Q: A phenylalanine flanked by two prolines marks the start of a helix in the target, a DUF2249 domain-containing protein from Vibrio tapetis. The binder is a 73-residue minibinder.

Target sequence: MDLQQVTSLDVSELEPPQPMQLITAALQKLAIGEVVSVKHRRIPFPLFDMLAGRFDYFCDEITSSHYQIYFWQLKDSKAKALAEHLSLNSRSKDQRDLEKLDLEKLALKKLGNHKSSSEHDK

Starting binder: SEEERKKRKARRKWQYEMLYLMEKLPMSGRRSKLYEKMIEAYKNGDEEEFFKAMDEFFYMDEEEEKKLRRRKR

Here is the predicted structure of the unmutated complex.
Amino acid sequence: MDLQQVTSLDVSELEPPQPMQLITAALQKLAIGEVVSVKHRRIPFPLFDMLAGRFDYFCDEITSSHYQIYFWQLKDSKAKALAEHLSLNSRSKDQRDLEKLDLEKLALKKLGNHKSSSEHDK
Amino acid sequence: SEEERKKRKARRKWQYEMLYLMEKLPMSGRRSKLYEKMIEAYKNGDEEEFFKAMDEFFYMDEEEEKKLRRRKR
């Protein structure tokens, strides 16, 4: 993955006016073949309406208070594919984390027939 | 310095373009008042107030929009 093609922002803990300053500044600089990726605690719905006809986007809900938003130029299929790849990699990581948790539950079940969980905190 | 003046001109051009794009949004009530605040901040060169009003404009209906989008799923 070429990091020069992706501008990553995390504005999730920033206060106004910083989230809009950073997001809009990144969009101003966004070139063909590039993606802006934003972690945010809120969804700026009117921003998407404002940008209709200028940029494409999609938004992943990580939790009810955390979102991952991707922006790219209209008709830019290379950037769109890059954004989809970034989203899939993020979801694949979450799937692997859930699989690790399931394996830990199985191990605890085998031990838990005669032990509490306090001795192995994983 | 001339570099700082060029950067400021670019920021003001971008702020004007944002006002232009936002003008096309449906507006009534609170959104319209926030947009007017952005115009006044722009005229005064007050970037902090400009982006504070913009930030409020973009998040004021967030919870209602979340409910609508969840029902559509």

What is known about this pair?

A: Every structure and every effect on binding here comes from computation, not experiment. The starting binder has no reliably predicted placement on the target. Each design mutates the best binder so far, called the parent, and is compared with it.

Q: Where does the design with L25M, F51L and Y59H stand relative to the parent?

A: Behind it in predicted binding, so the parent stays. A loop leucine becomes methionine, while helix 3 trades two aromatic residues for leucine and histidine. Neither binder docks convincingly, so contacts cannot explain the decline.

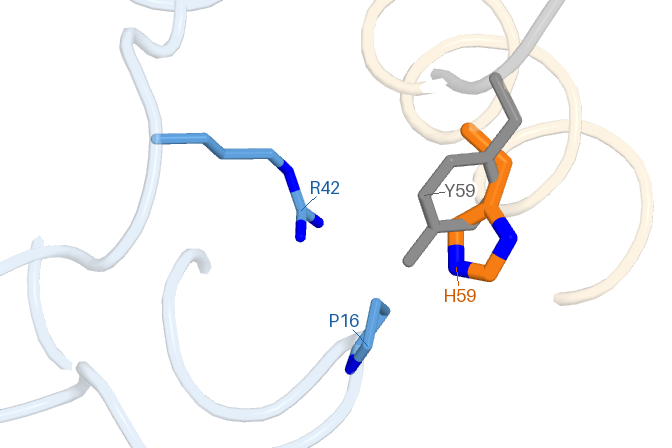
Y59H near target P16 and R42, with the old binder laid onto the new pose; close-ups show the old side chain in gray, the new in orange and target residues in blue. The close-ups each come from a single predicted structure, whose polar contacts are dashed; the text goes by what most predictions agree on, which may be fewer bonds.

Q: Consider R31V, K52S and R70H together. Do they raise, lower or preserve binding?

A: They lower it in the prediction and are dropped. Helices 2, 3 and 4 each lose a long, positively charged side chain. The placement remains uncertain, and no single mutation can be blamed.

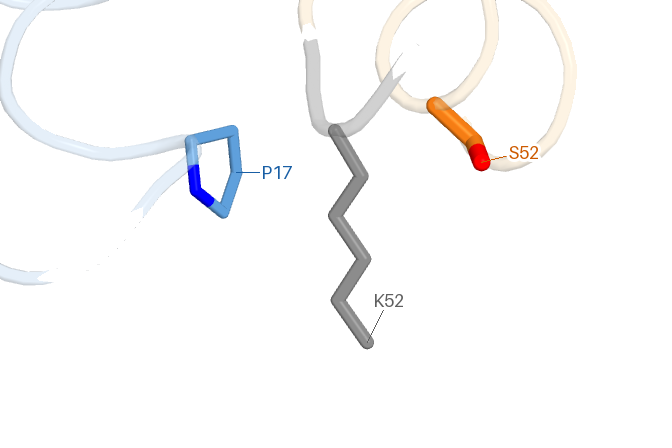
K52S beside target P17.

Q: If Y59V were adopted, would it be worth keeping?

A: Not especially; predicted binding barely changes, and Y59 stays. The small, branched valine in helix 3 finds no lasting contact with the target, and the undocked parent offers no tyrosine contacts to compare.

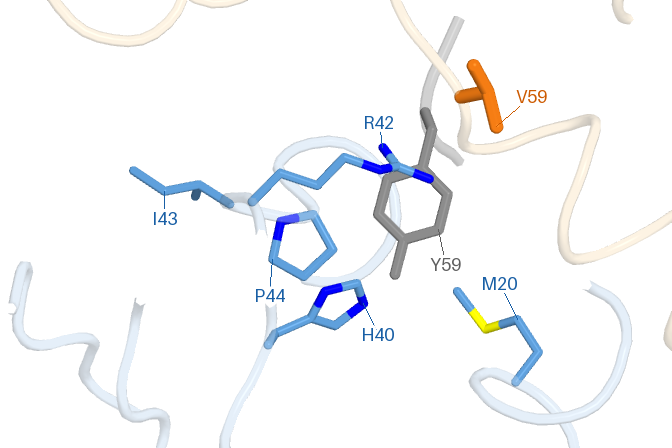
Y59V with target M20, H40, R42, I43 and P44.

Q: Does the K52A design bind less well than the parent?

A: No, it is predicted to bind about as well, and the parent stays. Trimming this helix 3 lysine leaves a methyl group that only grazes target P17, apparently too little to matter.

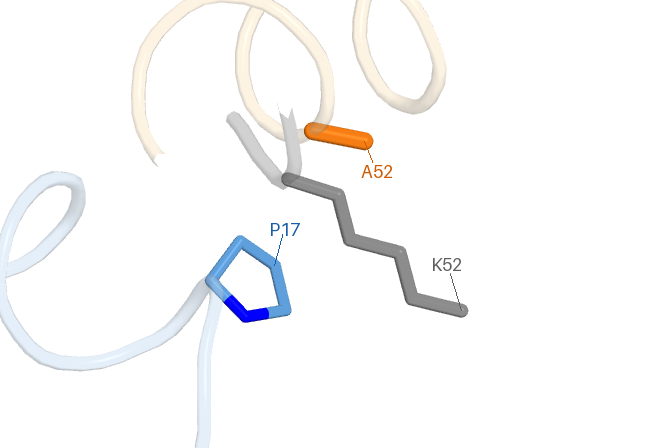
K52A beside target P17.

Q: Where does E62G, in helix 4, stand against the parent?

A: Level with it in the prediction, so E62 remains. Glycine removes a negative charge and tends to loosen a helix, but with neither binder settled on the target, this says little about what the glutamate can do.

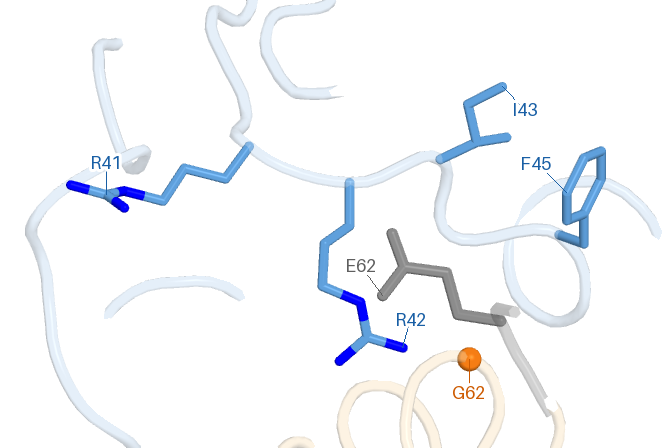
E62G with target R41, R42, I43 and F45.

Q: Consider L25A, F51Y and Y59I. What do they do to binding?

A: They lower it, as modelled, and are set aside. The loop residue shrinks, and in helix 3 one ring gains a hydroxyl while another gives way to a branched side chain. There is still no dependable placement from which to read a cause.

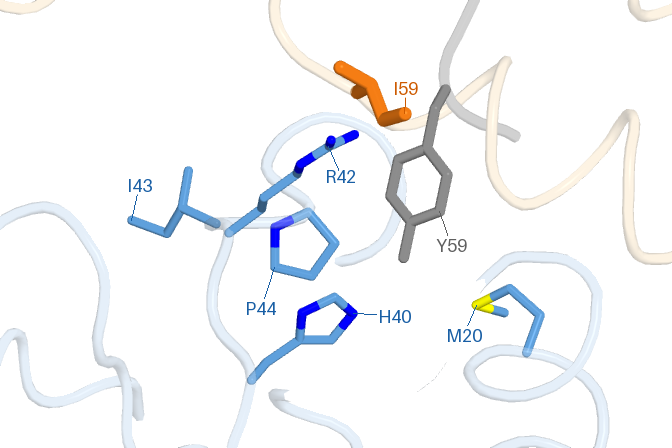
Y59I with target M20, H40, R42, I43 and P44.

Q: Would W14N, in helix 1, be worth keeping?

A: No, predicted binding declines with it. A large aromatic side chain becomes a small polar amide. The lost nonpolar surface may matter, though neither version has trustworthy contacts to show it.

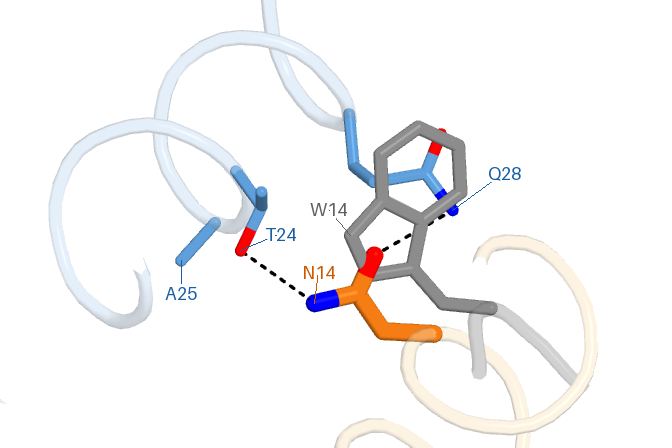
W14N with target T24, A25 and Q28.

Q: Does the R70Y design bind less well than the parent?

A: No, about as well by prediction, and R70 is retained. The parent has no settled contacts, whereas the new tyrosine in helix 4 rests against target I43 and E61. A plausible contact does not necessarily bring a gain.

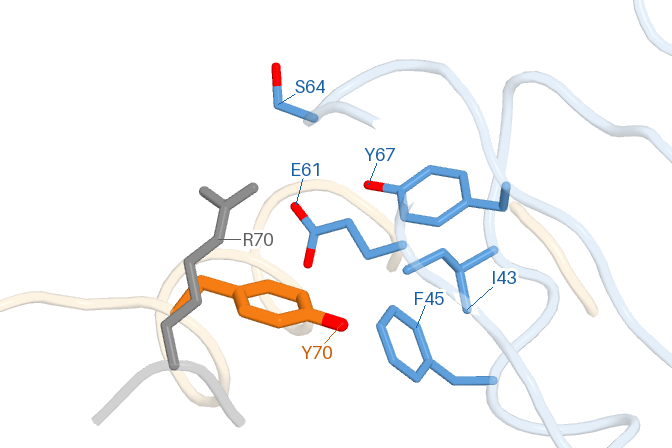
R70Y with target I43, F45, E61, S64 and Y67.

Q: Where does W14F stand relative to the parent?

A: Far ahead in predicted binding, and it becomes the new parent. The binder now has a well-defined placement, with F14 lying against target M20 and Q21. A phenyl ring suits the flexible, nonpolar side chain of methionine. Taken with W14N, this suggests that the spot wants a hydrophobic group more compact than tryptophan.

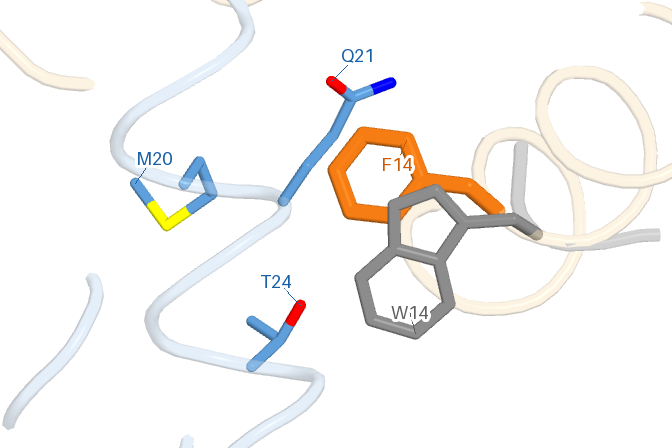
W14F with target M20, Q21 and T24, the old binder laid onto the new pose.

Q: Consider M54F, in helix 3. Does it raise, lower or preserve binding?

A: It lowers predicted binding sharply and is not kept. Binder M54 nestles against target M20, and with phenylalanine there the binder loses its defined placement. A rigid ring may be hard to accommodate in this parent, where binder F14 and F58 already press on the same methionine.

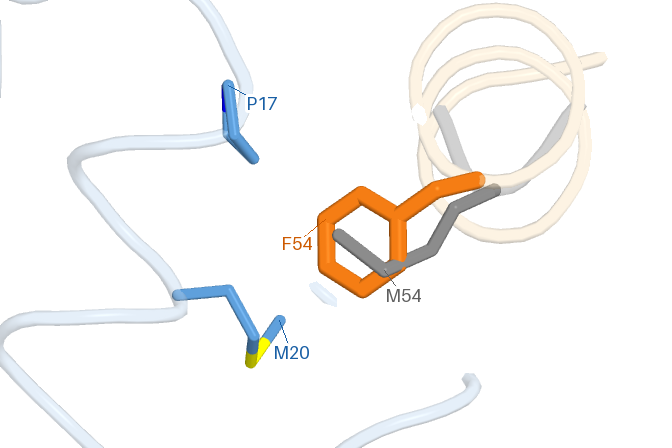
M54F with target P17 and M20.

Q: If F58M were adopted, one turn along that helix, would it be worth keeping?

A: No, modelled binding declines. Binder F58 covers a hydrophobic patch of target M20, P46, L47 and M50. Methionine keeps most of these, but exchanges target M50 for P44. Binder F14 also slides from target M20 and Q21 to T24 and Q28, while binder F51 replaces M18 against target M20. With these neighbors, the slimmer side chain seems to let the interface slip.

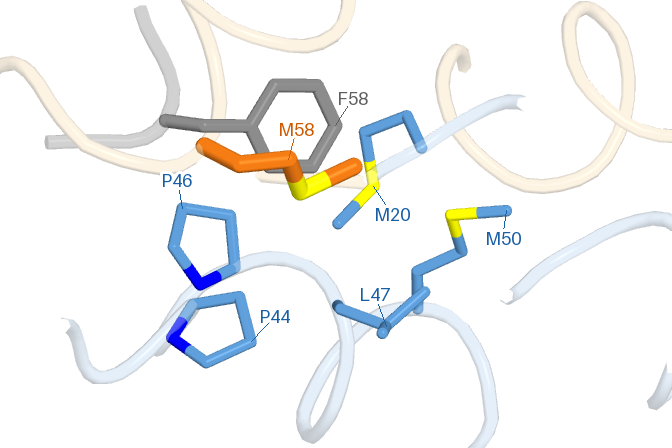
F58M with target M20, P44, P46, L47 and M50.

Q: Does the M22A design bind less well than the parent?

A: Yes, far less well in the prediction, so M22 stays. This helix 1 methionine only brushes target M50, yet with alanine the docking becomes uncertain. So light a contact hardly explains the loss; the side chain may also support the binder's own packing.

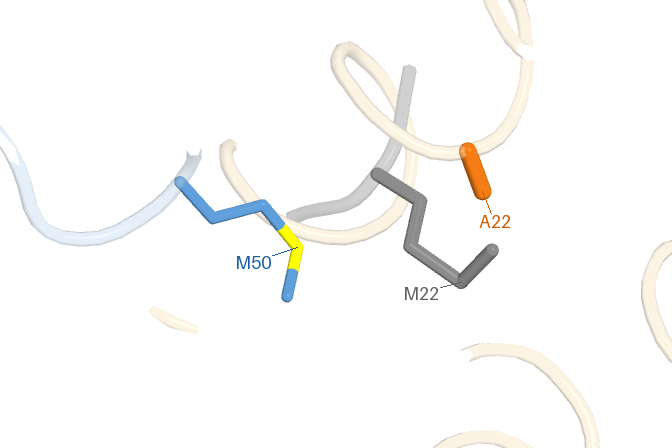
M22A beside target M50.

Q: Where does the design with R31M, E62G and R69L stand?

A: Far behind the parent in predicted binding, and it is discarded. In the parent, binder R31 skims target P46, and binder R69 lies on target F45. Binder E62 sits against target R42 and F45 and hydrogen-bonds to the backbone of I43. With all three charges removed, no reliable placement survives. E62G makes little difference in the starting binder and could matter more now, but its share cannot be separated.

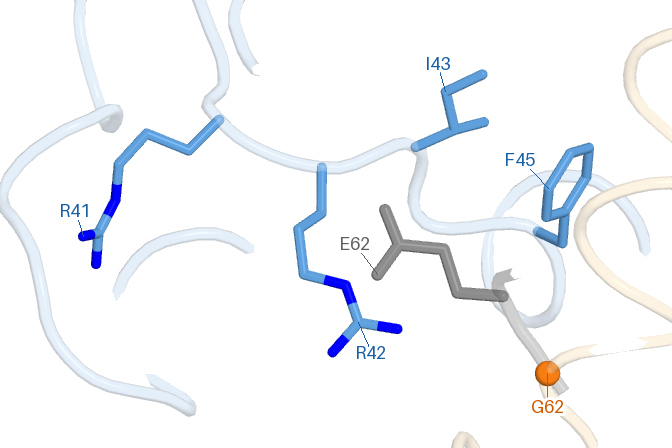
E62G with target R41, R42, I43 and F45.

Q: Consider Q15A, M54F and F58M together. Do they raise, lower or preserve binding?

A: They raise predicted binding, and this design becomes the parent. Position 15, in helix 1, holds no steady target contact before or after. F54 meets target M20 as M54 does, and M58 covers the same target M20, P46, L47 and M50 as F58. Binder R11 and F14 gain target P17, and binder Y59 gains target H40. Meanwhile, binder M18 leaves target M20, and binder E62 lets go of target R42 and the I43 backbone.

M54F and F58M are each unfavorable alone, so exchanging the ring and the flexible chain may preserve the overall fit. Alanine also favors helices, however, and the part played by Q15A is not isolated.

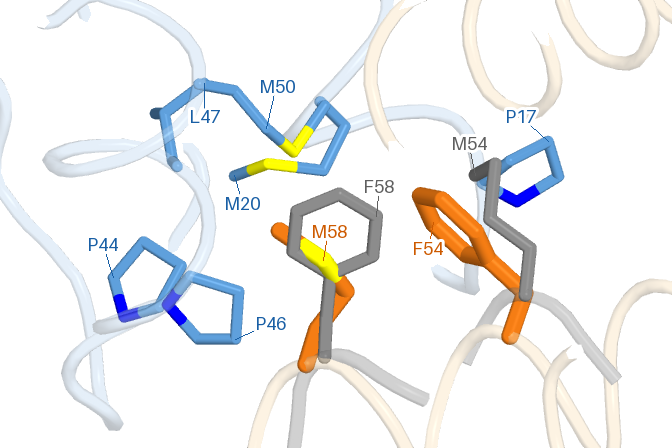
F58M and M54F with target P17, M20, P44, P46, L47 and M50.

Q: Would S28T, in the loop after helix 1, be worth keeping?

A: No, computed binding declines. Neither serine nor threonine keeps contact with the target, so the added methyl presumably acts through the loop's shape. Binder Y59 loses target H40, binder E62 its hydrogen bond to target Y67, and binder K66 its salt bridge to target E61. Binder E62 returns to target R42 and the I43 backbone, and binder R70 pairs with target E61, apparently without making up the difference.

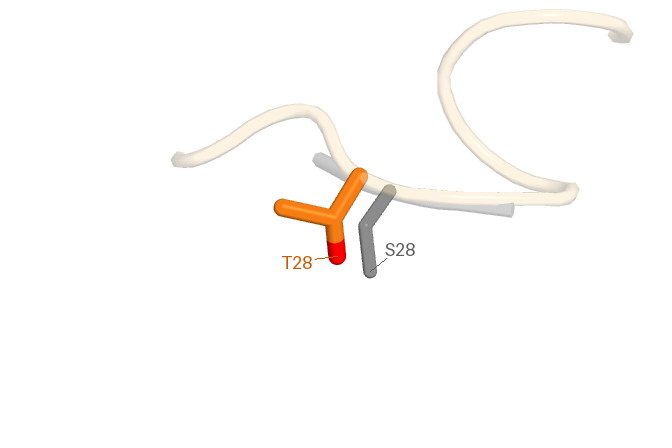
S28T, with no target residue close enough to be drawn.

Q: Does the design with K24D, M60H and R73Q bind less well than the parent?

A: Yes, less well as predicted, and the parent stays. These mutations reverse a charge in helix 1, put a polar ring in the loop after helix 3 and neutralize the terminal side chain. None of these positions steadily touches the target in either form. Yet the same links of binder Y59, E62 and K66 to target H40, Y67 and E61 disappear, which suggests an indirect effect.

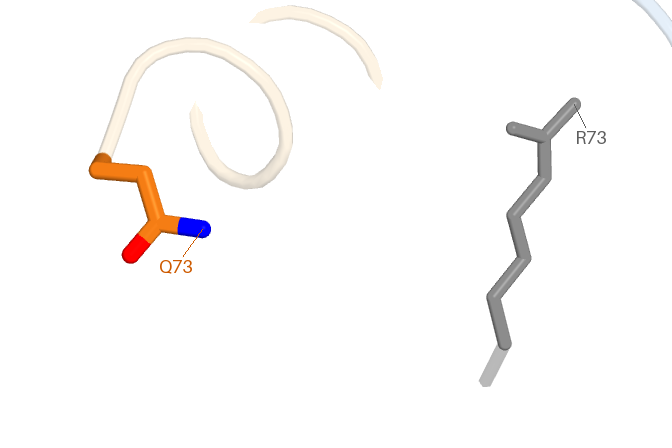
R73Q, with the old binder laid onto the new pose and no target residue close enough to be drawn.

Q: Where does M60H alone stand relative to the parent?

A: Behind it in predicted binding, so M60 is retained. Neither residue engages the target, but histidine alone is enough to lose those links to target H40, Y67 and E61. The design gains a salt bridge from binder R31 to target D49, and binder E62 again meets target R42 and the I43 backbone. The methionine may help position helix 4 relative to helix 3.

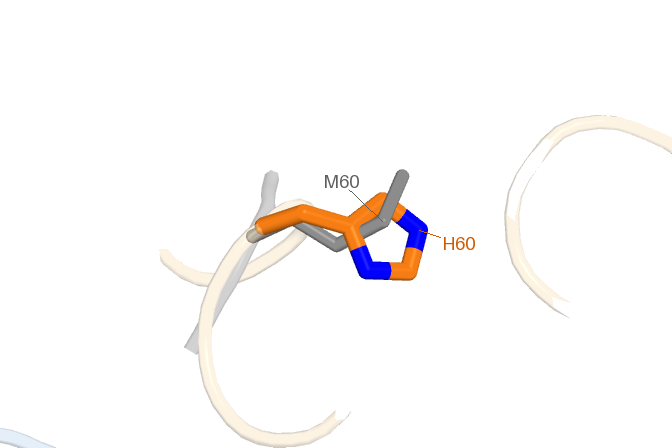
M60H, with no target residue close enough to be drawn.

Q: Which design is best overall?

A: The one carrying W14F, Q15A, M54F and F58M, which is predicted to bind far better than the start, with a confidently modelled interface.

Final binder: SEEERKKRKARRKFAYEMLYLMEKLPMSGRRSKLYEKMIEAYKNGDEEEFFKAFDEFMYMDEEEEKKLRRRKR

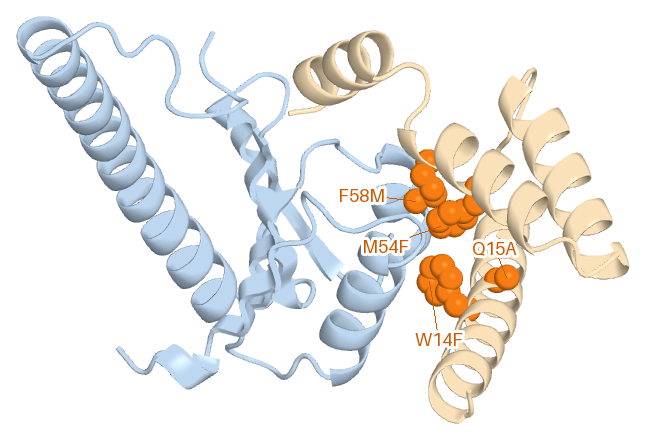
The whole final complex, with the target in pale blue, the binder in pale orange and side chains that differ from the start as orange spheres.

Q: What does this target want from a binder?

A: The predictions favor a closely fitted hydrophobic center. Binder F14, F54 and M58 gather around target M20, with M58 extending to target P46, L47 and M50. Binder M18, L21, M22 and L25 also cover target M50, binder F57 and R31 meet target P46, and binder R11, F14 and F51 meet target P17. Phenylalanine is preferred at position 14, and positions 54 and 58 do best with one ring and one flexible chain.

Around that center, the models favor polar and charged partners. Binder Y59 hydrogen-bonds to target H40, and binder E62 and K66 to target Y67. Salt bridges join binder D55 to target R42, binder K66 to target E61, and binder R69 to target D49. The long side chains of binder E65, K66 and R69 lie against F45, the target's proline-flanked phenylalanine. Many of these roles rest on modelled contacts alone.

The predictions argue against tryptophan or asparagine at binder position 14, alanine at 22, M54F or F58M alone, and stripping the charges from 31, 62 and 69 together. They also favor keeping loop residues S28 and M60, whose replacement shifts the modelled interface even though neither holds onto the target.